Scientist: Which surface of the target, a putative Fe-Mo cluster-binding NifX family protein, does this nanobody cover? Here are the sequences.

Target: MNTLLAIPSKAPGGLDASPSAHFGHCDAFTLVALHDGKIENTSVVPVPEHSKGGCMVPVNLLASHGVTAIAAGGMGQRPLLGFLQVGIKPYFTGAHGSVAEVVSAFIAGGLQQFGQDSCCCGDDSH

Starting nanobody: QVQLQESGGGLVQAGGSLRLSCAASGNIDSIYAMGWYRQAPGKEREFVAAITYEGIPAYADSVKGRFTISRDNAKNTVYLQMNSLKPEDTAVYYCASQFRKYWGQGTQVTVSS

Predicted starting complex, target first:
Amino acid sequence: MNTLLAIPSKAPGGLDASPSAHFGHCDAFTLVALHDGKIENTSVVPVPEHSKGGCMVPVNLLASHGVTAIAAGGMGQRPLLGFLQVGIKPYFTGAHGSVAEVVSAFIAGGLQQFGQDSCCCGDDSH
Amino acid sequence: QVQLQESGGGLVQAGGSLRLSCAASGNIDSIYAMGWYRQAPGKEREFVAAITYEGIPAYADSVKGRFTISRDNAKNTVYLQMNSLKPEDTAVYYCASQFRKYWGQGTQVTVSS
Repeated sequence: MNTLLAIPSKAPGGLDASPSAHFGHCDAFTLVALHDGKIENTSVVPVPEHSKGGCMVPVNLLASHGVTAIAAGGMGQRPLLGFLQVGIKPYFTGAHGSVAEVVSAFIAGGLQQFGQDSCCCGDDSH
Repeated sequence: QVQLQESGGGLVQAGGSLRLSCAASGNIDSIYAMGWYRQAPGKEREFVAAITYEGIPAYADSVKGRFTISRDNAKNTVYLQMNSLKPEDTAVYYCASQFRKYWGQGTQVTVSS
């Protein structure tokens, strides 16, 4: 399974950075390429300088990088709908100390996914 | 294919410690991350901890500071060190691979007061 996971991050980004608590208040996105849960590479996409109150999340920017999933502490309805429209699956993080820990939880299947279309909800037991 | 075998469960008094092991065998090249889930009677299976091949851990909030996950890549084994155990930690503990693709059979942990 090939995934390009985006995590809103505090500067300078990367696996050792702190994840941003608010989707709209991030300095960068850490992009993590995964193959069957193996981290193949990481990169950082800076967010352009923003005005007071936070950063704008450019859904089209992440889509243009080939992002397939985003893991964030929270996001508003407008960005959520935008991600769903472009096929980026949104996941909600718990409290984690680093981007690397968010990635480990994602790989374990321990983050909640938002949206019903990707749920492998069994029809009878789980 | 992949087989995961848990061990180390048992009965322990509250405040005590226990160490679980999960050994992977078979097509282990397909295993990148391993972790632990638990299921108490009448509850859904919940995430406990996970660790990647590079040693990057993650923990559920309910166990942070009390549980430590580690791995020995030469033995294809992960360990869950559980300290300061509480009766609420009583559950069957399951080992799982990345994205919950493979599961072990589970090991019972019972914490008595």

Colleague: It covers the target's helix from Ala100 to Ala108, the loop after it, and a neighbouring turn around Asp36 and Gly37. Numbering is sequential along each chain, not an antibody scheme. All structures and outcomes here are computed, with no experimental check.

Scientist: Each step changes the parent, the best design so far. Binder Gln98, in CDR3, hydrogen-bonds to target Asp36's backbone and rests on Ile107. Is the Q98V variant going to bind worse?

Colleague: Yes, far worse by prediction, with no reliable pose. Valine probably lacks the reach and polar tip this site needs.

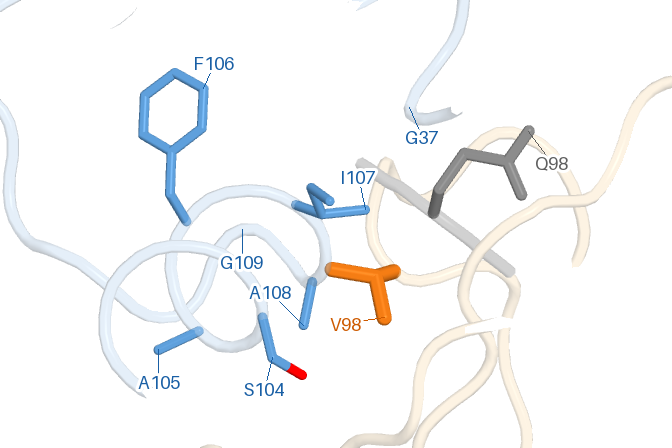
Q98V laid onto the parent's pose near target Gly37 and Ile107, with the old side chain gray, the new orange and target residues blue. Each close-up shows one of several predicted models, with close polar atoms joined by dashes; the text follows the consensus of the predictions, so the two can differ.

Scientist: Binder Tyr53, in CDR2, makes no lasting target contact. Predict the effect of Y53R on complex formation.

Colleague: It is predicted to be strongly favoured, so this becomes the parent. Arginine makes no lasting contact either, leaving the gain unexplained.

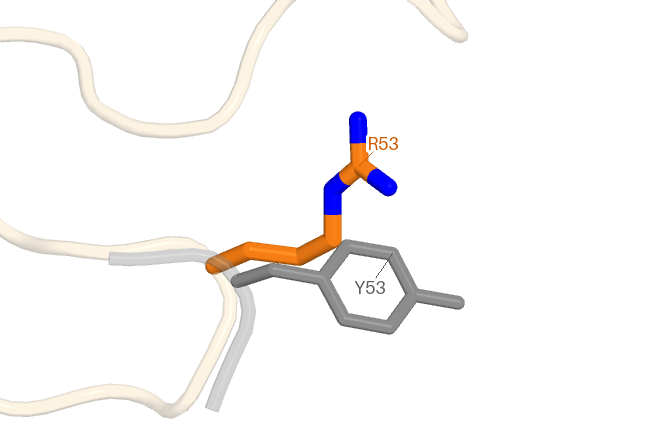
Y53R, with no target residue close enough to draw.

Scientist: Binder Ser30, in CDR1, also has no stable contact. Would binding be better or worse after S30I?

Colleague: Neither, it is predicted to be similar, and the parent stays. Isoleucine also finds nothing to hold.

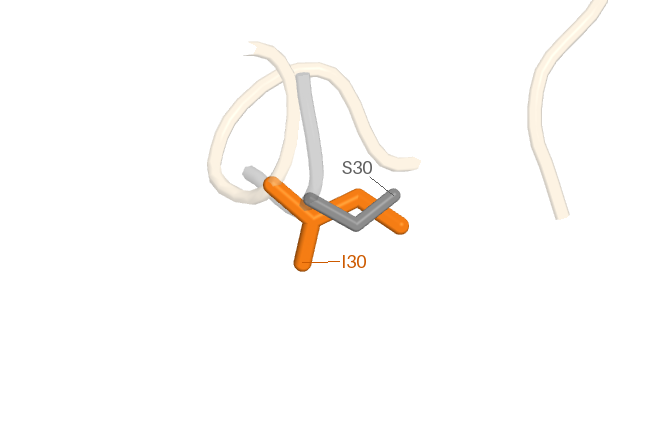
S30I, with no target residue within drawing range.

Scientist: Q98K+F99V replaces that CDR3 glutamine and binder Phe99, which lies against target Gly37, Phe106 and Ile107 and shares a backbone hydrogen bond with Ile107. Will it bind worse?

Colleague: Yes, much worse in the prediction, and no dependable pose emerges. Losing the amide, the ring or both could be responsible.

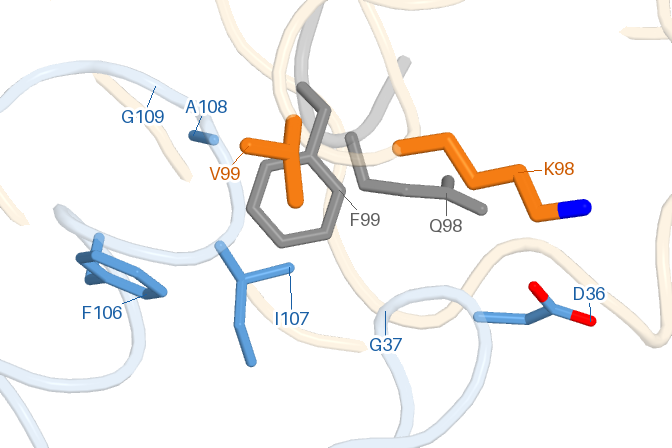
Q98K+F99V beside target Asp36, Gly37, Phe106 and Ile107.

Scientist: Binder Ala58, in CDR2, sits against target Ser104 and Ala105. What does A58L do to complex formation?

Colleague: It is predicted to be heavily disfavoured, without a trustworthy pose. There is probably too little room against the helix for leucine.

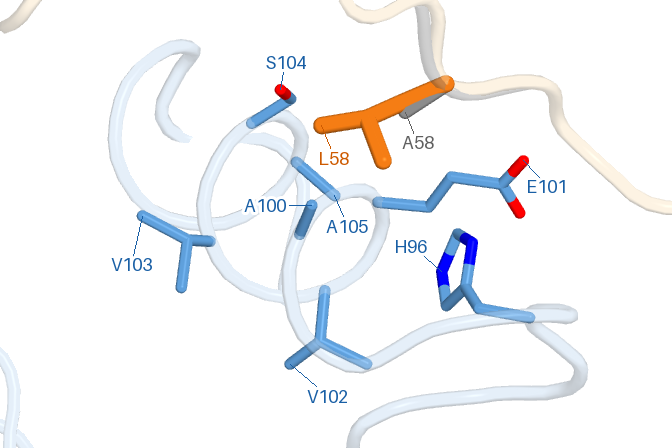
A58L laid onto the parent's pose beside target Glu101, Ser104 and Ala105.

Scientist: Binder Thr52, also in CDR2, touches target Ser104. Better or worse after T52I?

Colleague: Better, by prediction, and we carry it forward. Isoleucine keeps Ser104 and reaches target Ile107, probably adding hydrophobic packing while preserving threonine's branched shape.

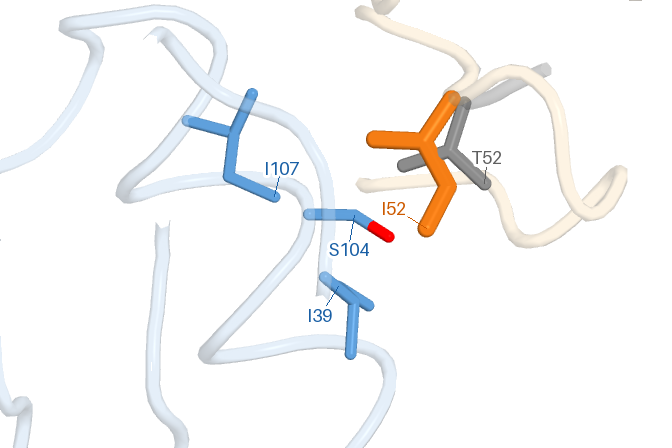
T52I with target Ile39, Ser104 and Ile107.

Scientist: In CDR1, binder Tyr32 covers target Asp36, Gly37 and Lys38, while CDR2's Ala50 grazes target Ala108. Is Y32L+A50S going to bind worse?

Colleague: Yes, predicted binding is far worse, and the pose is uncertain. Leucine may suit the polar turn poorly, or serine its nonpolar neighbour, but the pair cannot be separated.

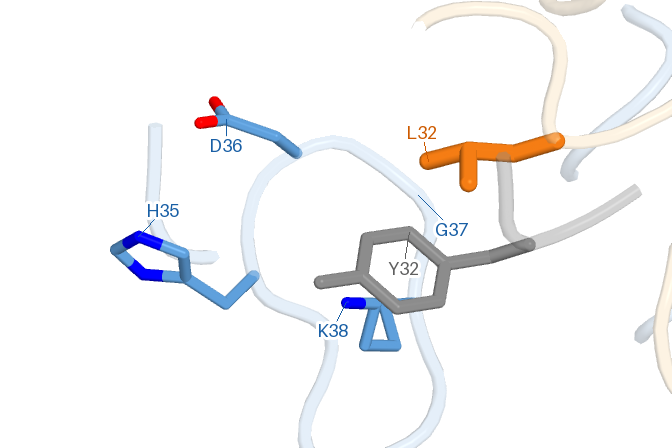
Y32L beside target His35, Asp36, Gly37 and Lys38.

Scientist: Y32V+S97T changes the same tyrosine and binder Ser97, a CDR3 residue that brushes target Ala108. What is the forecast for the complex?

Colleague: Formation is predicted to be disfavoured. Thr97 still brushes Ala108 and Val32 keeps Gly37 and Lys38, but both Val32 and binder Gln98 lose their hold on target Asp36. That loosening may be the cost, whichever change causes it.

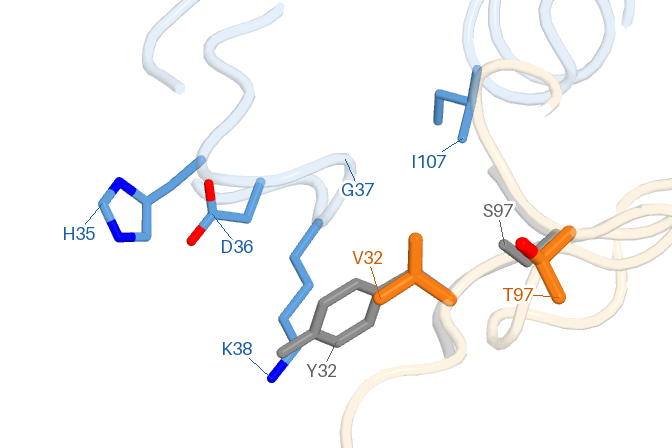
Y32V+S97T near target Asp36, Gly37, Lys38 and Ile107.

Scientist: Binder Arg100, in CDR3, only skims target Ala108 and Gly109. Would binding be better or worse after R100V?

Colleague: Much worse, the prediction says. Valine skims only Ala108, and binder Tyr32 loses target Asp36. Such light contacts hardly explain the drop, though arginine may help position CDR3.

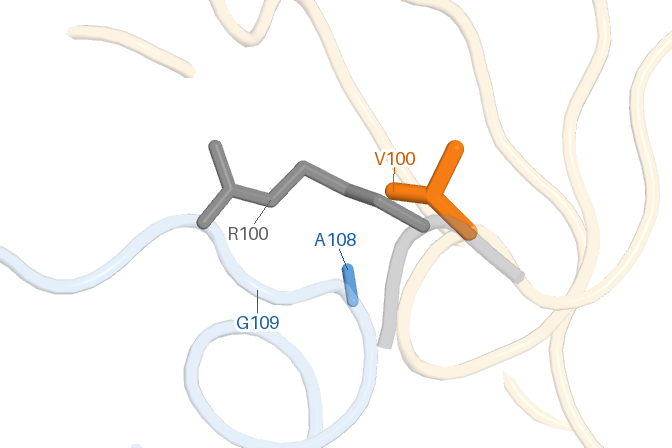
R100V beside target Ala108 and Gly109.

Scientist: Binder Ala33, in CDR1, is just within reach of target Ile107, and binder Ile52 presses on Ser104 and Ile107. Will A33K+I52L bind worse?

Colleague: Yes, it is predicted to be far worse, with no settled pose. A long, charged lysine may crowd that hydrophobic spot, though leucine could contribute.

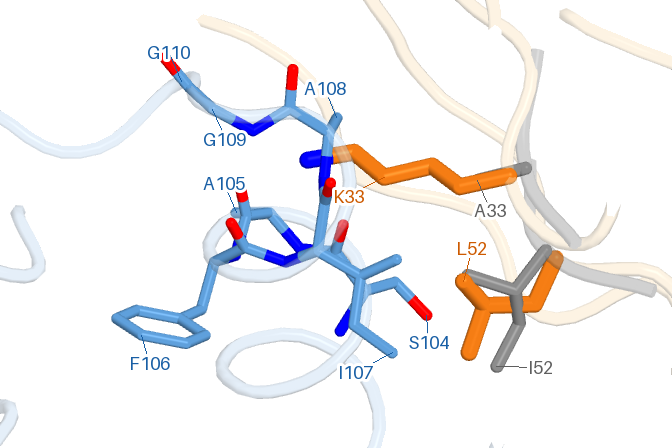
A33K+I52L laid onto the parent's pose near target Ser104, Ile107 and Ala108.

Scientist: In this parent, binder Phe99 contacts target Met1 as well as Gly37, Phe106 and Ile107, next to the lightly engaged binder Arg100. Predict the outcome of F99L+R100G.

Colleague: Complex formation is predicted to be strongly disfavoured. Leu99 keeps the backbone bond but loses the packing, and Gly100 only grazes target Ala108. Binder Tyr32 and Gln98 let go of target Asp36, and binder Arg53 nears the like-charged target Lys38. The interface seems to shift, and new contacts from binder Tyr32 to target Ile107 and binder Asp61 to target Ala95 do not compensate.

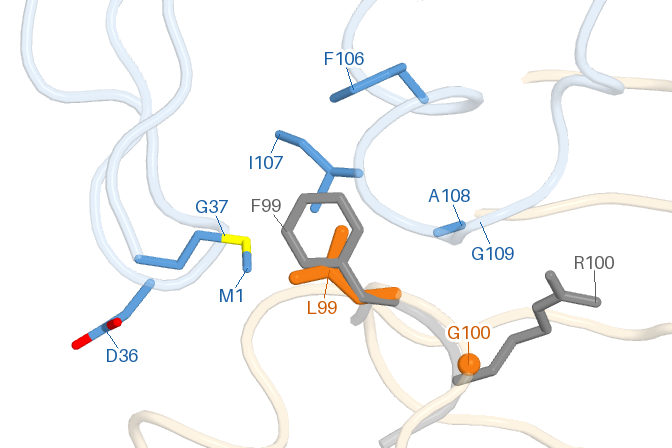
F99L+R100G with target Met1, Gly37, Phe106, Ile107 and Gly109.

Scientist: Y32S+E54R replaces the tyrosine over the target's turn and binder Glu54, a CDR2 residue marginally touching target Ile39. Better or worse?

Colleague: Predicted to be much worse, with no convincing pose. Serine may be too short to cover the turn, or arginine unwelcome near target Lys38.

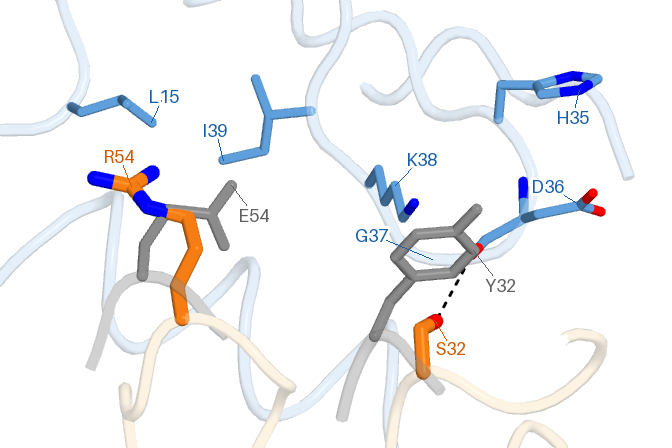
Y32S+E54R near target Asp36, Gly37, Lys38 and Ile39.

Scientist: Binder Ser97 has just its faint contact with target Ala108. Is the S97D variant going to bind worse?

Colleague: Yes, worse by prediction. Aspartate makes no lasting contact, binder Tyr32 slides from target Asp36 toward Ile107, and the binder's framework Tyr37 loses backbone bonds to target Gly109 and Gly110. A charge here may disturb how the nanobody sits.

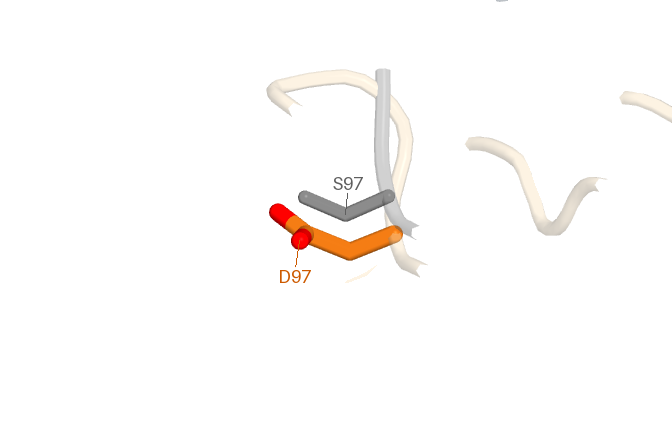
S97D, with no target residue near enough to show.

Scientist: How does F99N alone affect the complex, replacing the binder's ring against target Met1, Gly37, Phe106 and Ile107?

Colleague: Formation is predicted to be heavily disfavoured. Asn99 makes backbone bonds to target Ile107 and Ala108, but the packing disappears, as do the Asp36 contacts of binder Tyr32 and Gln98. Backbone bonds apparently cannot replace the aromatic surface, which fits the leucine and valine variants too.

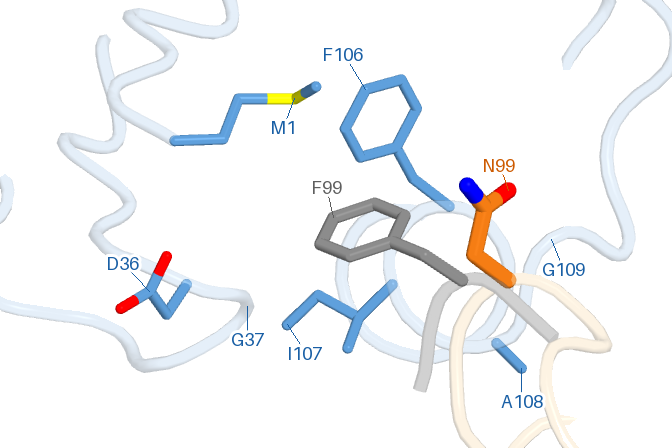
F99N with target Met1, Gly37, Phe106, Ile107 and Ala108.

Scientist: Y32N+M34I changes two CDR1 residues, the tyrosine on target Asp36, Gly37 and Lys38, and a methionine without stable target contact. Would binding be better or worse?

Colleague: Better, as predicted, making this the parent. Asn32 keeps Gly37 and Lys38 and hydrogen-bonds to Asp36's backbone, while Ile34 stays out of contact. Binder Gln98 gains another bond to Asp36 and binder Glu54 settles on target Ile39, although binder Tyr37 loses its bonds to target Gly109 and Gly110. An amide plausibly suits the turn, but neither change is tested alone.

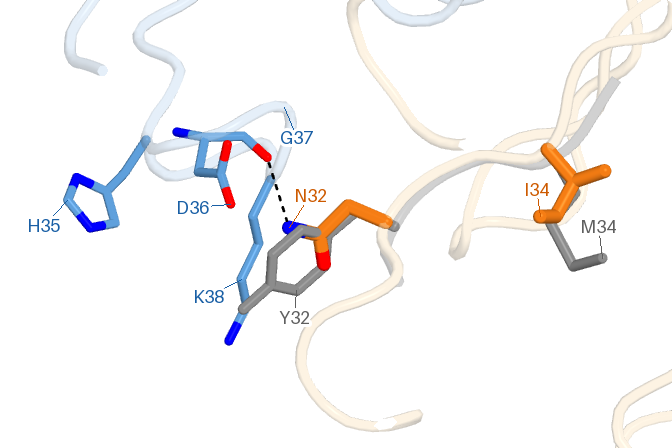
Y32N+M34I beside target His35, Asp36, Gly37 and Lys38.

Scientist: Binder Ile52 rests on target Ser104 and Ile107, and CDR2's Pro57 brushes target Glu101 and Ser104. Will I52V+P57D bind worse?

Colleague: Yes, far worse in the prediction. Val52 retains both partners, while Asp57 brushes only Glu101. Adjacent negative charges or lost proline rigidity could matter, as could the smaller valine.

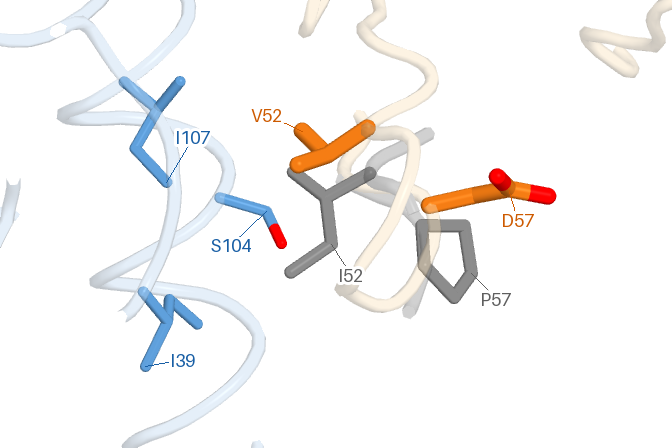
I52V+P57D with target Ile39, Ser104 and Ile107.

Scientist: Predict the outcome of I52L alone, at that same contact with target Ser104 and Ile107.

Colleague: Complex formation is predicted to be disfavoured. Leucine touches both residues, but binder Glu54 comes off target Ile39. The two side chains are the same size, so isoleucine's branching probably fits better.

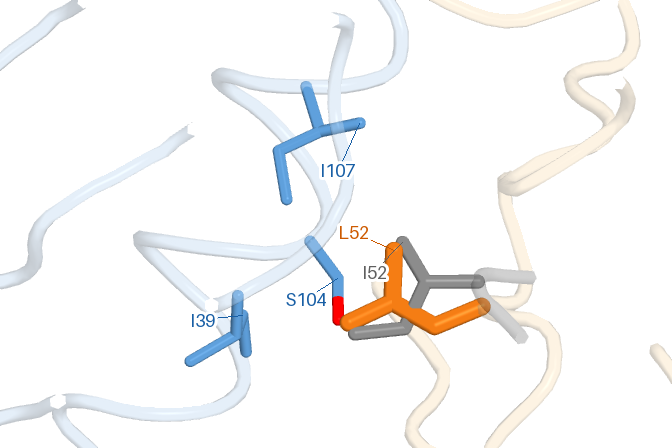
I52L with target Ile39, Ser104 and Ile107.

Scientist: Binder Ser30 now grazes target Asp36. Better or worse after S30H?

Colleague: Neither, predicted binding is about the same, so the parent stays. Histidine also just grazes Asp36, suggesting a tolerant position at the rim.

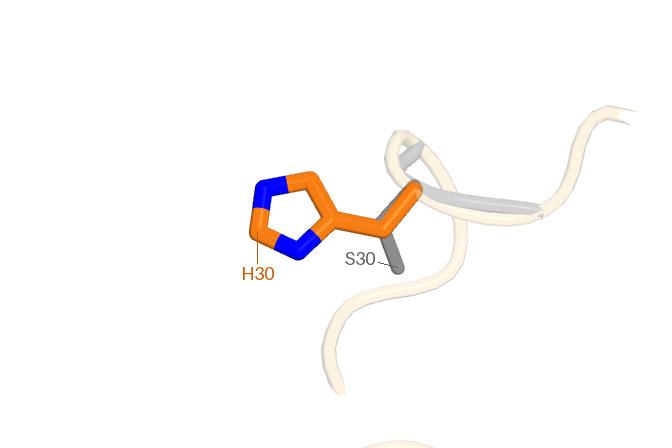
S30H, with no target residue close enough to draw.

Scientist: Which design is best overall?

Colleague: The one carrying Y32N+M34I+T52I+Y53R, which has a confidently modelled interface and is predicted to bind far better than the start.

Final nanobody: QVQLQESGGGLVQAGGSLRLSCAASGNIDSINAIGWYRQAPGKEREFVAAIIREGIPAYADSVKGRFTISRDNAKNTVYLQMNSLKPEDTAVYYCASQFRKYWGQGTQVTVSS

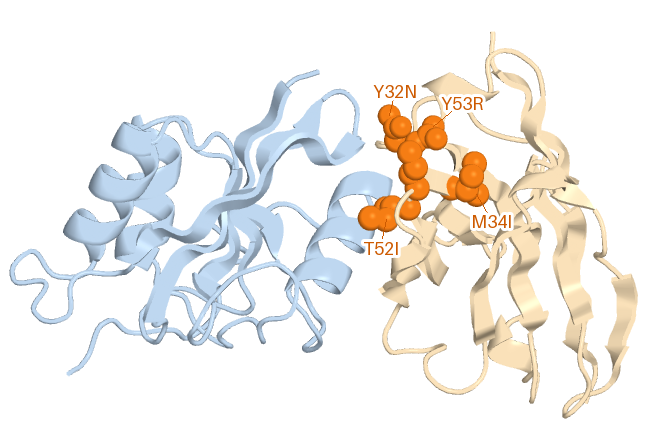
The final complex, with the target pale blue, the binder pale orange and side chains that differ from the start as orange spheres.

Scientist: So what does this target want from a binder?

Colleague: The predictions favour close packing around its Ile107 and hydrogen bonds to its Asp36. On the binder, that means aromatic Phe99, branched hydrophobic Ile52, a small Ala58 against the helix, and amides at 98 and probably 32, where asparagine arrives together with Ile34. They also favour binder Arg100, which ends up bonded to target Gly109's backbone, and Arg53, for reasons the contacts do not reveal. Binder Tyr37, Phe47 and Ile56 add contacts along the helix and following loop but go untested, while position 30 tolerates both replacements tried.

The predictions argue against bulk at binder position 58, a negative charge at 97, leucine at 52, and giving up the ring at 99 or the long polar side chains at 98 and 100. Lysine at 33, arginine at 54 and aspartate at 57 also look risky, though each appears only alongside another change.